# Design review: a nanobody against an archaeal plasmid stabilization protein

The surface covered by this nanobody lies on a plasmid stabilization system protein from Archaea. It spans the target's N-terminal strand, a helix beside it and a neighbouring patch of sheet. Every structure and every effect on binding described here comes from computation rather than measurement.

Target sequence: MFSVLIHPDVAKFLDKLSEEDRRRCVEALRRLKEDPFTPHPGADIKKLKGRDKTMYRLRVGDFRFEYFVEGNTVYVVEAFRRGRGYR

Starting nanobody: QVQLQESGGGLVQAGGSLRLSCAASGTILSLYPVGWYRQAPGKEREFVATILVGGTTFYADSVKGRFTISRDNAKNTVYLQMNSLKPEDTAVYYCAVLPDTLDGLVYWGQGTQVTVSS

A model of the two together, with the target as the first chain:
Amino acid sequence: MFSVLIHPDVAKFLDKLSEEDRRRCVEALRRLKEDPFTPHPGADIKKLKGRDKTMYRLRVGDFRFEYFVEGNTVYVVEAFRRGRGYR
Amino acid sequence: QVQLQESGGGLVQAGGSLRLSCAASGTILSLYPVGWYRQAPGKEREFVATILVGGTTFYADSVKGRFTISRDNAKNTVYLQMNSLKPEDTAVYYCAVLPDTLDGLVYWGQGTQVTVSS
């Protein structure tokens, strides 16, 4: 079973969401405790390329969470809404 | 019962250095991510640095290149080496054990004051 740590910036992102969206995102993040590598119904996971550390992206509706896994810990380091991009 | 004891704070001139220590009892620090946080008067507590079980470290942008978090497993202690200190670094510094922050499981130390004079 994995532990899940969320970066303070991710915690602030979650606190700004509606109660319904926050609940849905937190539930999806909790599922990473069981399996951070395999998608679940309603929550897609993709492995990201091109980094010196293996990174993953969890998709929950319009929301994205980027994380890496080290030992038995999932560290969630970024959160954003779909359509975030540099110009 | 988990107890965290910070030490090494004090008054230092700008440009100086301090090393903070966080010693634990009732837990083994090498089993968990450990972080340093700080709170200046009238401000929210802010993230400073984290060291993960595997040794990976993360820093707030404001301290990158100046602060280094490290762990001595034999002494059950985590350190924060603070170099090139600025008046803006003045705060109470807290050590925290971070077993699962998604579910709000965090153990805090009592804090140590760092004051940087110009």
């Amino acid at each position: 079973m994995f532990s899940v740590l969320i970066h303070p910036d991710v915690a602030k992102f979650l606190d700004k969401l509606s109660e319904e969206d926050r609940r849905r995102c937190v539930e999806a993040l909790r599922r990473l405790k069981e399996d951070p590598f395999t998608p679940h119904p309603g929550a897609d996971i993709k492995k990201l390329k091109g980094r010196d550390k293996t990174m993953y992206r969890l998709r929950v509706g319009d929301f994205r969470f980027e994380y890496f896994v080290e030992g038995n810990t999932v560290y969630v380091v970024e959160a954003f809404r779909r359509g975030r991009g540099y110009r | 019962q988990v107890q965290l004891q910070e030490s090494g704070g004090g008054l230092v001139q700008a440009g100086g250095s301090l090393r903070l220590s966080c010693a634990a009892s009732g837990t083994i620090l090498s089993l968990y991510p450990v972080g340093w946080y700080r709170q200046a008067p009238g401000k929210e507590r802010e993230f400073v640095a984290t060291i993960l079980v595997g040794g990976t470290t993360f820093y707030a942008d404001s301290v990158k290149g100046r602060f280094t978090i490290s762990r001595d497993n034999a002494k059950n202690t985590v350190y924060l080496q603070m170099n090139s200190l600025k008046p803006e670094d003045t705060a109470v510094y807290y050590c925290a054990v971070l077993p699962d922050t998604l579910d709000g499981l965090v153990y805090w130390g009592q804090g140590t004051q760092v004051t940087v004079s110009s």

Numbering runs sequentially along each chain and follows no antibody scheme. On the target, the N-terminal strand supplies S3, V4, L5 and I6, followed by H7 and P8. The helix supplies V26, L29, R30 and K33, and the sheet patch supplies F68, E70, T73 and Y75. All mutations are in the nanobody. Each trial is made from, and compared with, the best design so far, beginning with a starting sequence that has no reliable modelled pose.

## The sheet patch and the helix

Trial 1 changes F to I at position 58, in CDR2, and L to I at position 105, in CDR3. Predicted binding is stronger, and both mutations are carried forward. The nanobody now settles into a pose, with I58 against target Y75 and I105 making no lasting contact. A compact hydrophobic side chain may suit the tyrosine ring, but the effects of the two mutations cannot be separated.

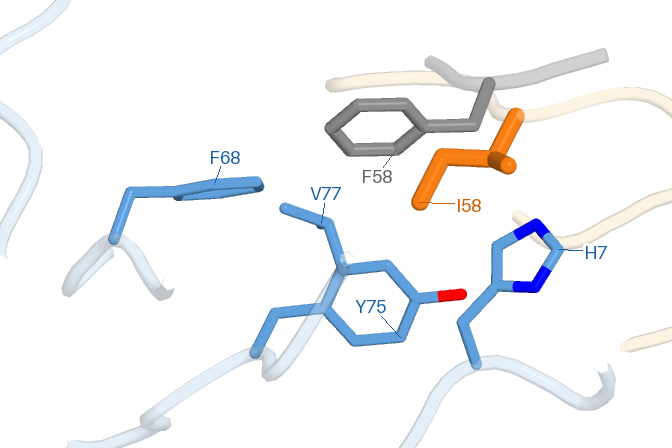
F to I at position 58 near target H7, F68, Y75 and V77, with the old side chain gray, the new one orange and target residues blue. Throughout, dashed lines are the polar contacts of just the one model drawn; a bond that most other predictions lack is treated as absent in the text.

Trial 2 changes L to F at position 52, in CDR2, and predicted affinity falls sharply. The leucine nestles against target F68, E70 and Y75, whereas the variant has no dependable pose. Both side chains are hydrophobic, so the likely problem is shape: a rigid ring may not fit where a branched chain does.

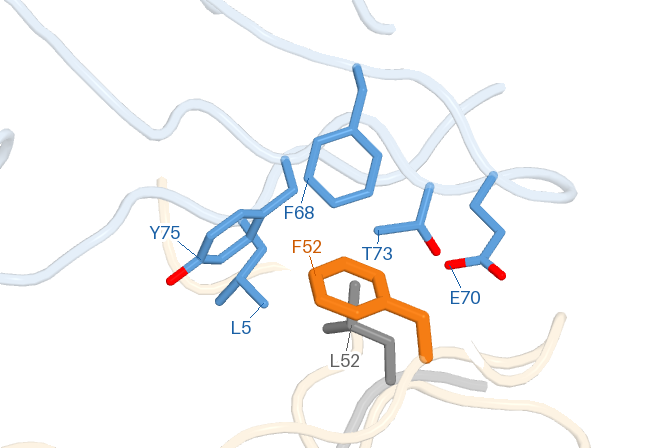
L to F at position 52, among target L5, F68, E70, T73 and Y75.

In trial 3, D to R at position 103 is predicted to destabilize the complex severely. This CDR3 aspartate forms salt bridges with R30 and K33 on the target helix. Arginine would bring a positive charge to an already positive patch, which plausibly explains why the model no longer places the nanobody with confidence.

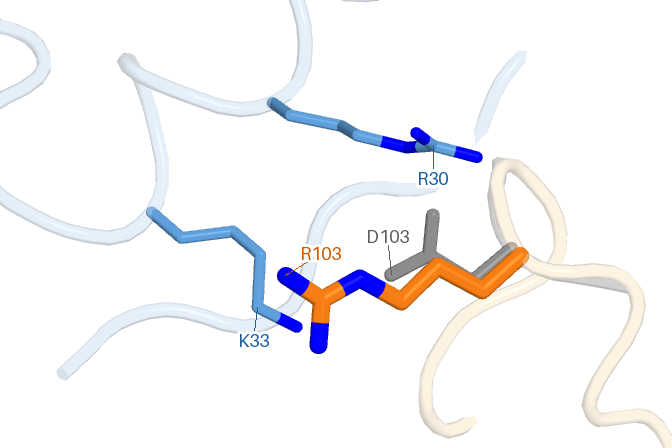
D to R at position 103, beside target R30 and K33.

## CDR1 and the CDR3 loop

Trial 4, V to M at position 34 in CDR1, scores above the best design so far and is kept. Neither side chain has a steady contact with the target, and a backbone hydrogen bond between nanobody P99 and target S3 disappears. The contacts do not explain the gain, though altered packing within the nanobody is a possibility.

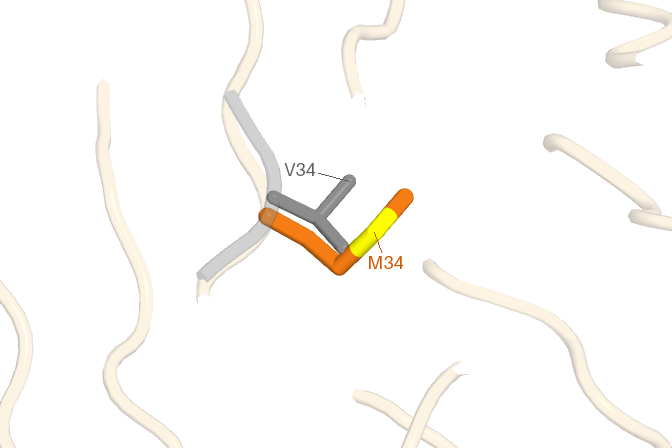
V to M at position 34, with no target residue close enough to be drawn.

Trial 5 combines P to V at position 99 with D to E at position 103. The pair is predicted to be tolerated, with essentially no change, and is not kept. P99 only grazes target S3 and L5, while V99 makes a backbone hydrogen bond to S3. E103 retains the salt bridges to target R30 and K33 and also packs against those residues. Added contacts need not bring a net gain.

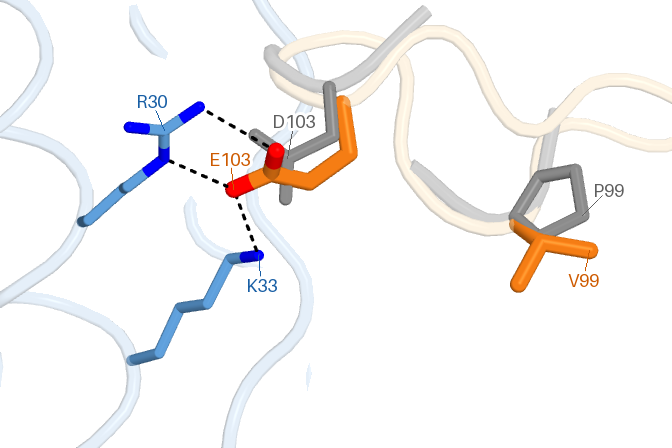
D to E at position 103 and P to V at position 99, with target R30 and K33.

With T to S at position 101, trial 6 has much weaker predicted binding. T101 pairs its backbone with that of target V4, rests on L5 and hydrogen bonds to the backbone of I6. Serine keeps the hydroxyl, yet the pose becomes uncertain. Threonine's methyl group probably helps with packing, and its branching may favor the extended backbone needed to pair with a strand.

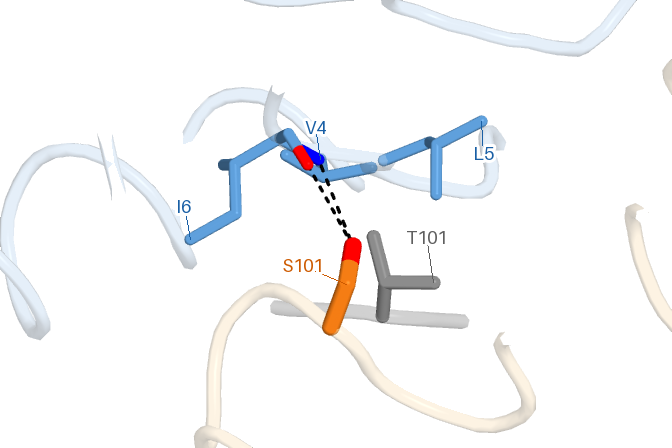
T to S at position 101, along target V4, L5 and I6.

Trial 7 makes D to S at position 100, which is predicted to be highly damaging. The aspartate forms a salt bridge with target K33, and the serine variant has no settled pose. A short, neutral side chain apparently cannot replace the charge.

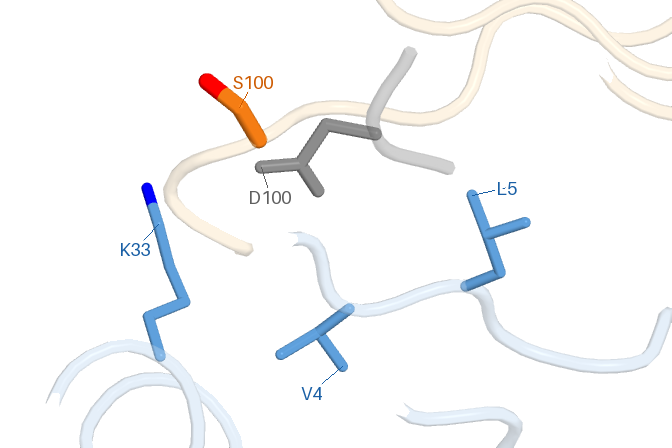
D to S at position 100, near target V4, L5 and K33.

## Around target L5, E70 and Y75

Trial 8 pairs P to R at position 33 with L to Y at position 52, and scores far below the best design so far. Nanobody P33 lies on target L5, and L52 on F68, E70 and Y75. No clear pose survives. Tyrosine may share phenylalanine's difficulty at position 52, while arginine puts a long, charged chain at a hydrophobic contact.

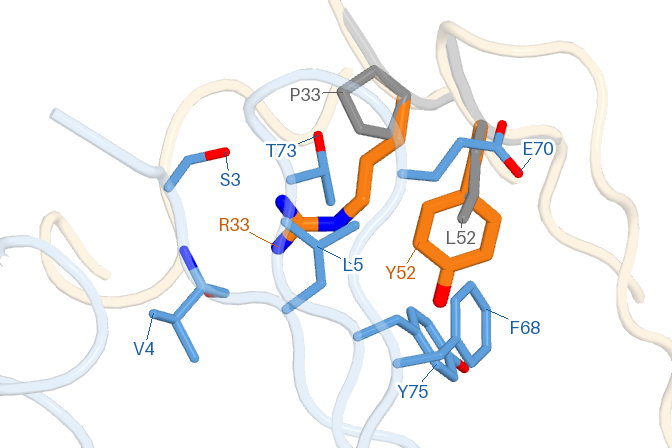
L to Y at position 52 and P to R at position 33, overlaid on the earlier pose with target S3, V4, L5, F68, E70, T73 and Y75.

Trial 9 changes L to R at position 52 and T to M at position 101. Predicted affinity drops steeply, and the docking becomes unreliable. Arginine might seem a partner for target E70, but it replaces a leucine that also packs against aromatic rings. Methionine lacks the hydroxyl and branching of the threonine that lies along the target strand. Either mutation could account for the loss.

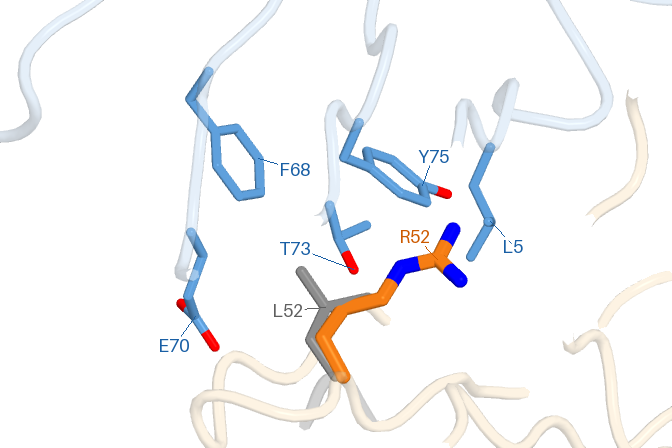
L to R at position 52, overlaid on the earlier pose with target L5, F68, E70, T73 and Y75.

In trial 10, P to R at position 33 comes with G to A at position 55, and the complex is predicted to be far less stable. The original residues provide packing on target L5 and a backbone hydrogen bond to E70, respectively, but the variant cannot be placed reliably. Arginine at position 33 has now appeared in two poor variants, which makes it suspect without isolating its effect.

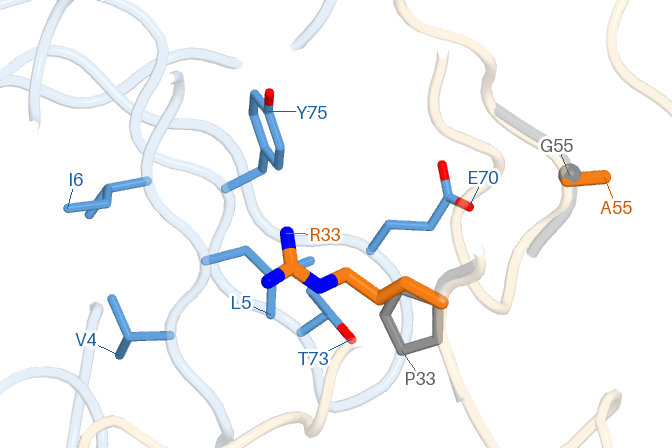
P to R at position 33 and G to A at position 55, overlaid on the earlier pose with target V4, L5, I6, E70, T73 and Y75.

Trial 11 makes I to F at position 58 and L to I at position 98. Predicted binding is much weaker, with no trustworthy pose. I58 packs against target Y75, while L98 in CDR3 only brushes L5. It is tempting to blame the return of the starting phenylalanine, but the accompanying mutation prevents that conclusion.

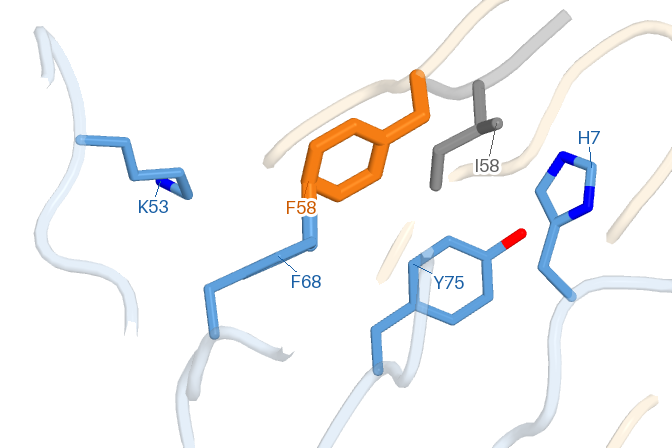
I to F at position 58, near target H7, K53, F68 and Y75.

Trial 12, G to Y at position 55, leaves predicted affinity about level and is not adopted. The backbone hydrogen bond to target E70 persists with tyrosine, although nanobody T56 loses its own backbone bond to E70. Position 55 thus has room for a large side chain, presumably because its contact runs through the main chain.

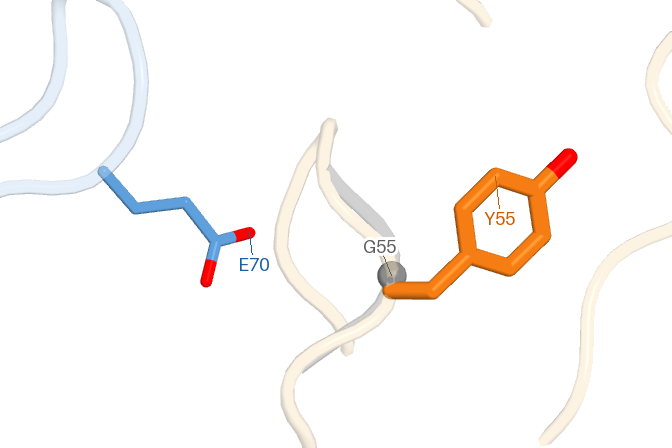
G to Y at position 55, beside target E70.

Trial 13 combines L to F at position 52 with L to F at position 98, and is predicted to destabilize the complex greatly. The leucine contacts, on the sheet patch and lightly on target L5, give way to an unresolved pose. Phenylalanine at position 52 is enough for such a loss in trial 2, so little is learned about position 98.

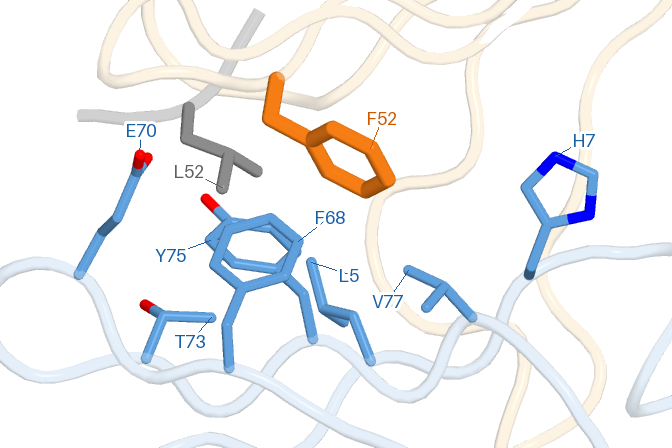
L to F at position 52, with target L5, H7, F68, E70, T73, Y75 and V77.

Trial 14 makes L to I at position 98 alone, and scores far below the best design so far. The slight contact between L98 and target L5 does not explain why the pose is lost. Branching closer to the backbone may disturb the shape of CDR3. This mutation could account for trial 11 by itself, leaving the effect of F58 open.

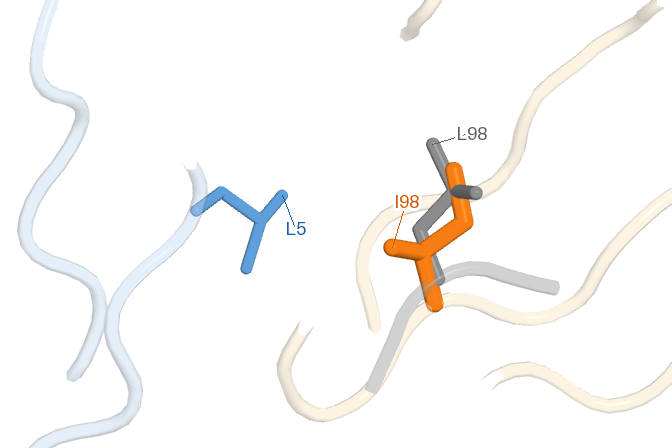
L to I at position 98, beside target L5.

## Target R30, K33 and their neighbours

In trial 15, I to L at position 58 and D to S at position 103 are together predicted to be very damaging. The variant has no firm pose. Leucine reshapes the side chain facing target Y75, and serine removes the charge paired with R30 and K33. The lost charge is the more obvious suspect, though neither mutation is tested alone.

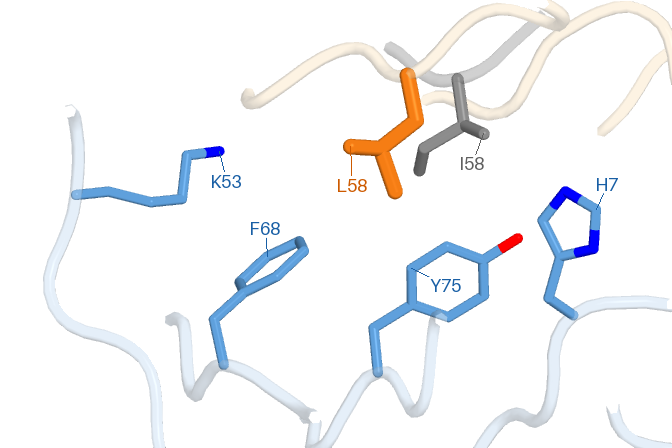
I to L at position 58, near target H7, K53, F68 and Y75.

Trial 16 changes I to T at position 28, in CDR1, and D to E at position 103. Predicted affinity rises, and both mutations are carried forward. Position 28 makes no steady target contact before or after. The longer E103 keeps the salt bridges to target R30 and K33 and adds packing against R30. That may help, but the same mutation is part of a neutral pair in trial 5, so it cannot take sole credit.

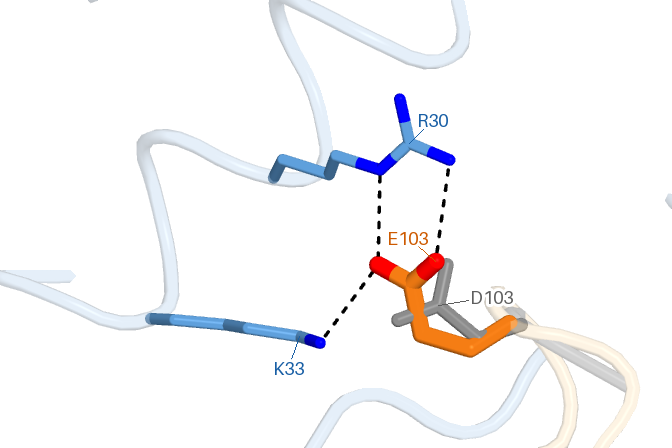
D to E at position 103, beside target R30 and K33.

Trial 17 pairs G to I at position 55 with L to R at position 102, and predicted binding is far weaker. G55 hydrogen bonds to target E70. L102 pairs its backbone with target V4 and tucks its side chain among V4, I6, L29 and R30. The variant lacks a convincing pose, perhaps because arginine brings charge into a largely hydrophobic pocket next to R30. Isoleucine at position 55 may also contribute, despite the tolerance for tyrosine there.

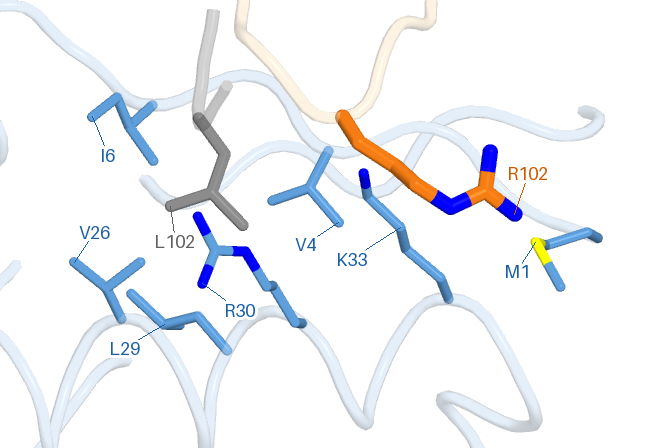
L to R at position 102, overlaid on the earlier pose with target M1, V4, I6, V26, L29, R30 and K33.

Trial 18, with L to F at position 102 and E to A at position 103, scores far below the best design so far. Phenylalanine may crowd the leucine's pocket, while alanine cannot form salt bridges with target R30 and K33. Either could explain the absence of a well-defined pose.

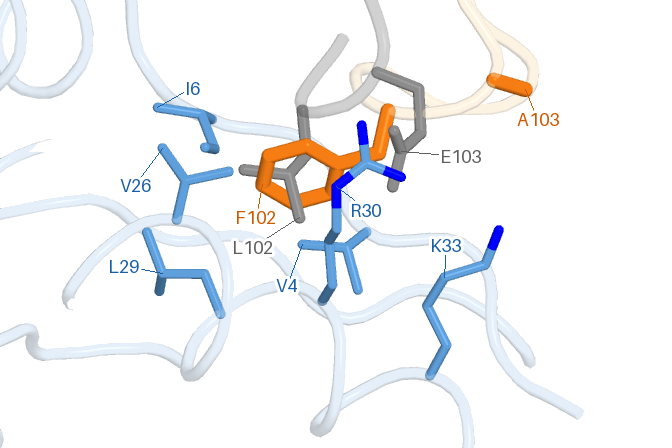
L to F at position 102 and E to A at position 103, with target V4, I6, V26, L29, R30 and K33.

Trial 19 changes D to N at position 100 and E to K at position 103. Predicted affinity falls heavily, and the pose is again uncertain. Asparagine neutralizes a partner of target K33, and lysine reverses the charge facing R30 and K33. The result fits the pattern of trials 3 and 7.

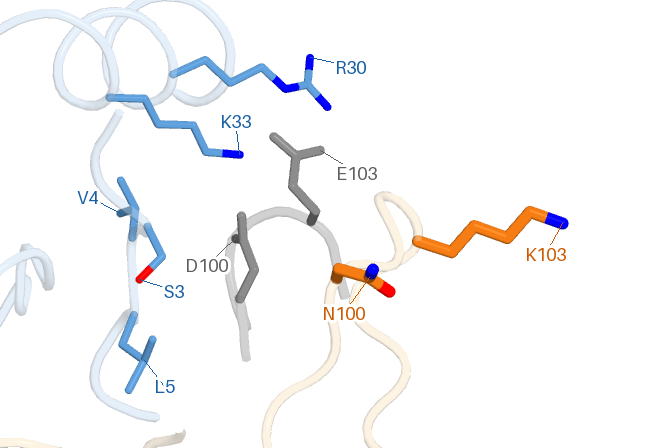
D to N at position 100 and E to K at position 103, overlaid on the earlier pose with target S3, V4, L5, R30 and K33.

## What this target wants from a binder

The best design overall comes from trial 16 and differs from the start by T28, M34, I58, E103 and I105. Its predicted binding is far stronger than that of the starting nanobody, although the modelled interface carries only moderate confidence.

Final nanobody: QVQLQESGGGLVQAGGSLRLSCAASGTTLSLYPMGWYRQAPGKEREFVATILVGGTTIYADSVKGRFTISRDNAKNTVYLQMNSLKPEDTAVYYCAVLPDTLEGIVYWGQGTQVTVSS

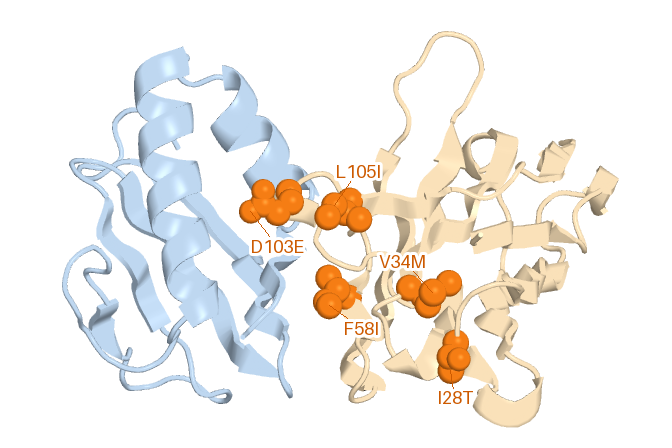
The whole final complex, with the target pale blue, the nanobody pale orange and side chains that differ from the start as orange spheres.

The predictions favor a CDR3 that pairs with the target's N-terminal strand and presents negative charge to its helix. Threonine at position 101 and leucine at 102 both bond to the backbone of target V4, with the threonine lying on L5 and the leucine reaching between strand and helix. Acidic side chains belong on either side: aspartate at 100 for target K33, and glutamate or aspartate at 103 for R30 and K33.

On the sheet patch, the models favor leucine at position 52 and accommodate isoleucine at 58, while nanobody G54, G55 and T56 hydrogen bond to target E70. Nanobody P33 on target L5 and framework F47 on target P8 complete the packing. Positions with no steady target contact also deserve attention, as M34 shows.

The predictions argue against removing or reversing the CDR3 negative charges, and against even the modest swaps to phenylalanine at 52, isoleucine at 98 or serine at 101. Arginine at nanobody positions 33, 52 and 102 and phenylalanine at 102 also look unfavorable, though that evidence comes only from paired mutations.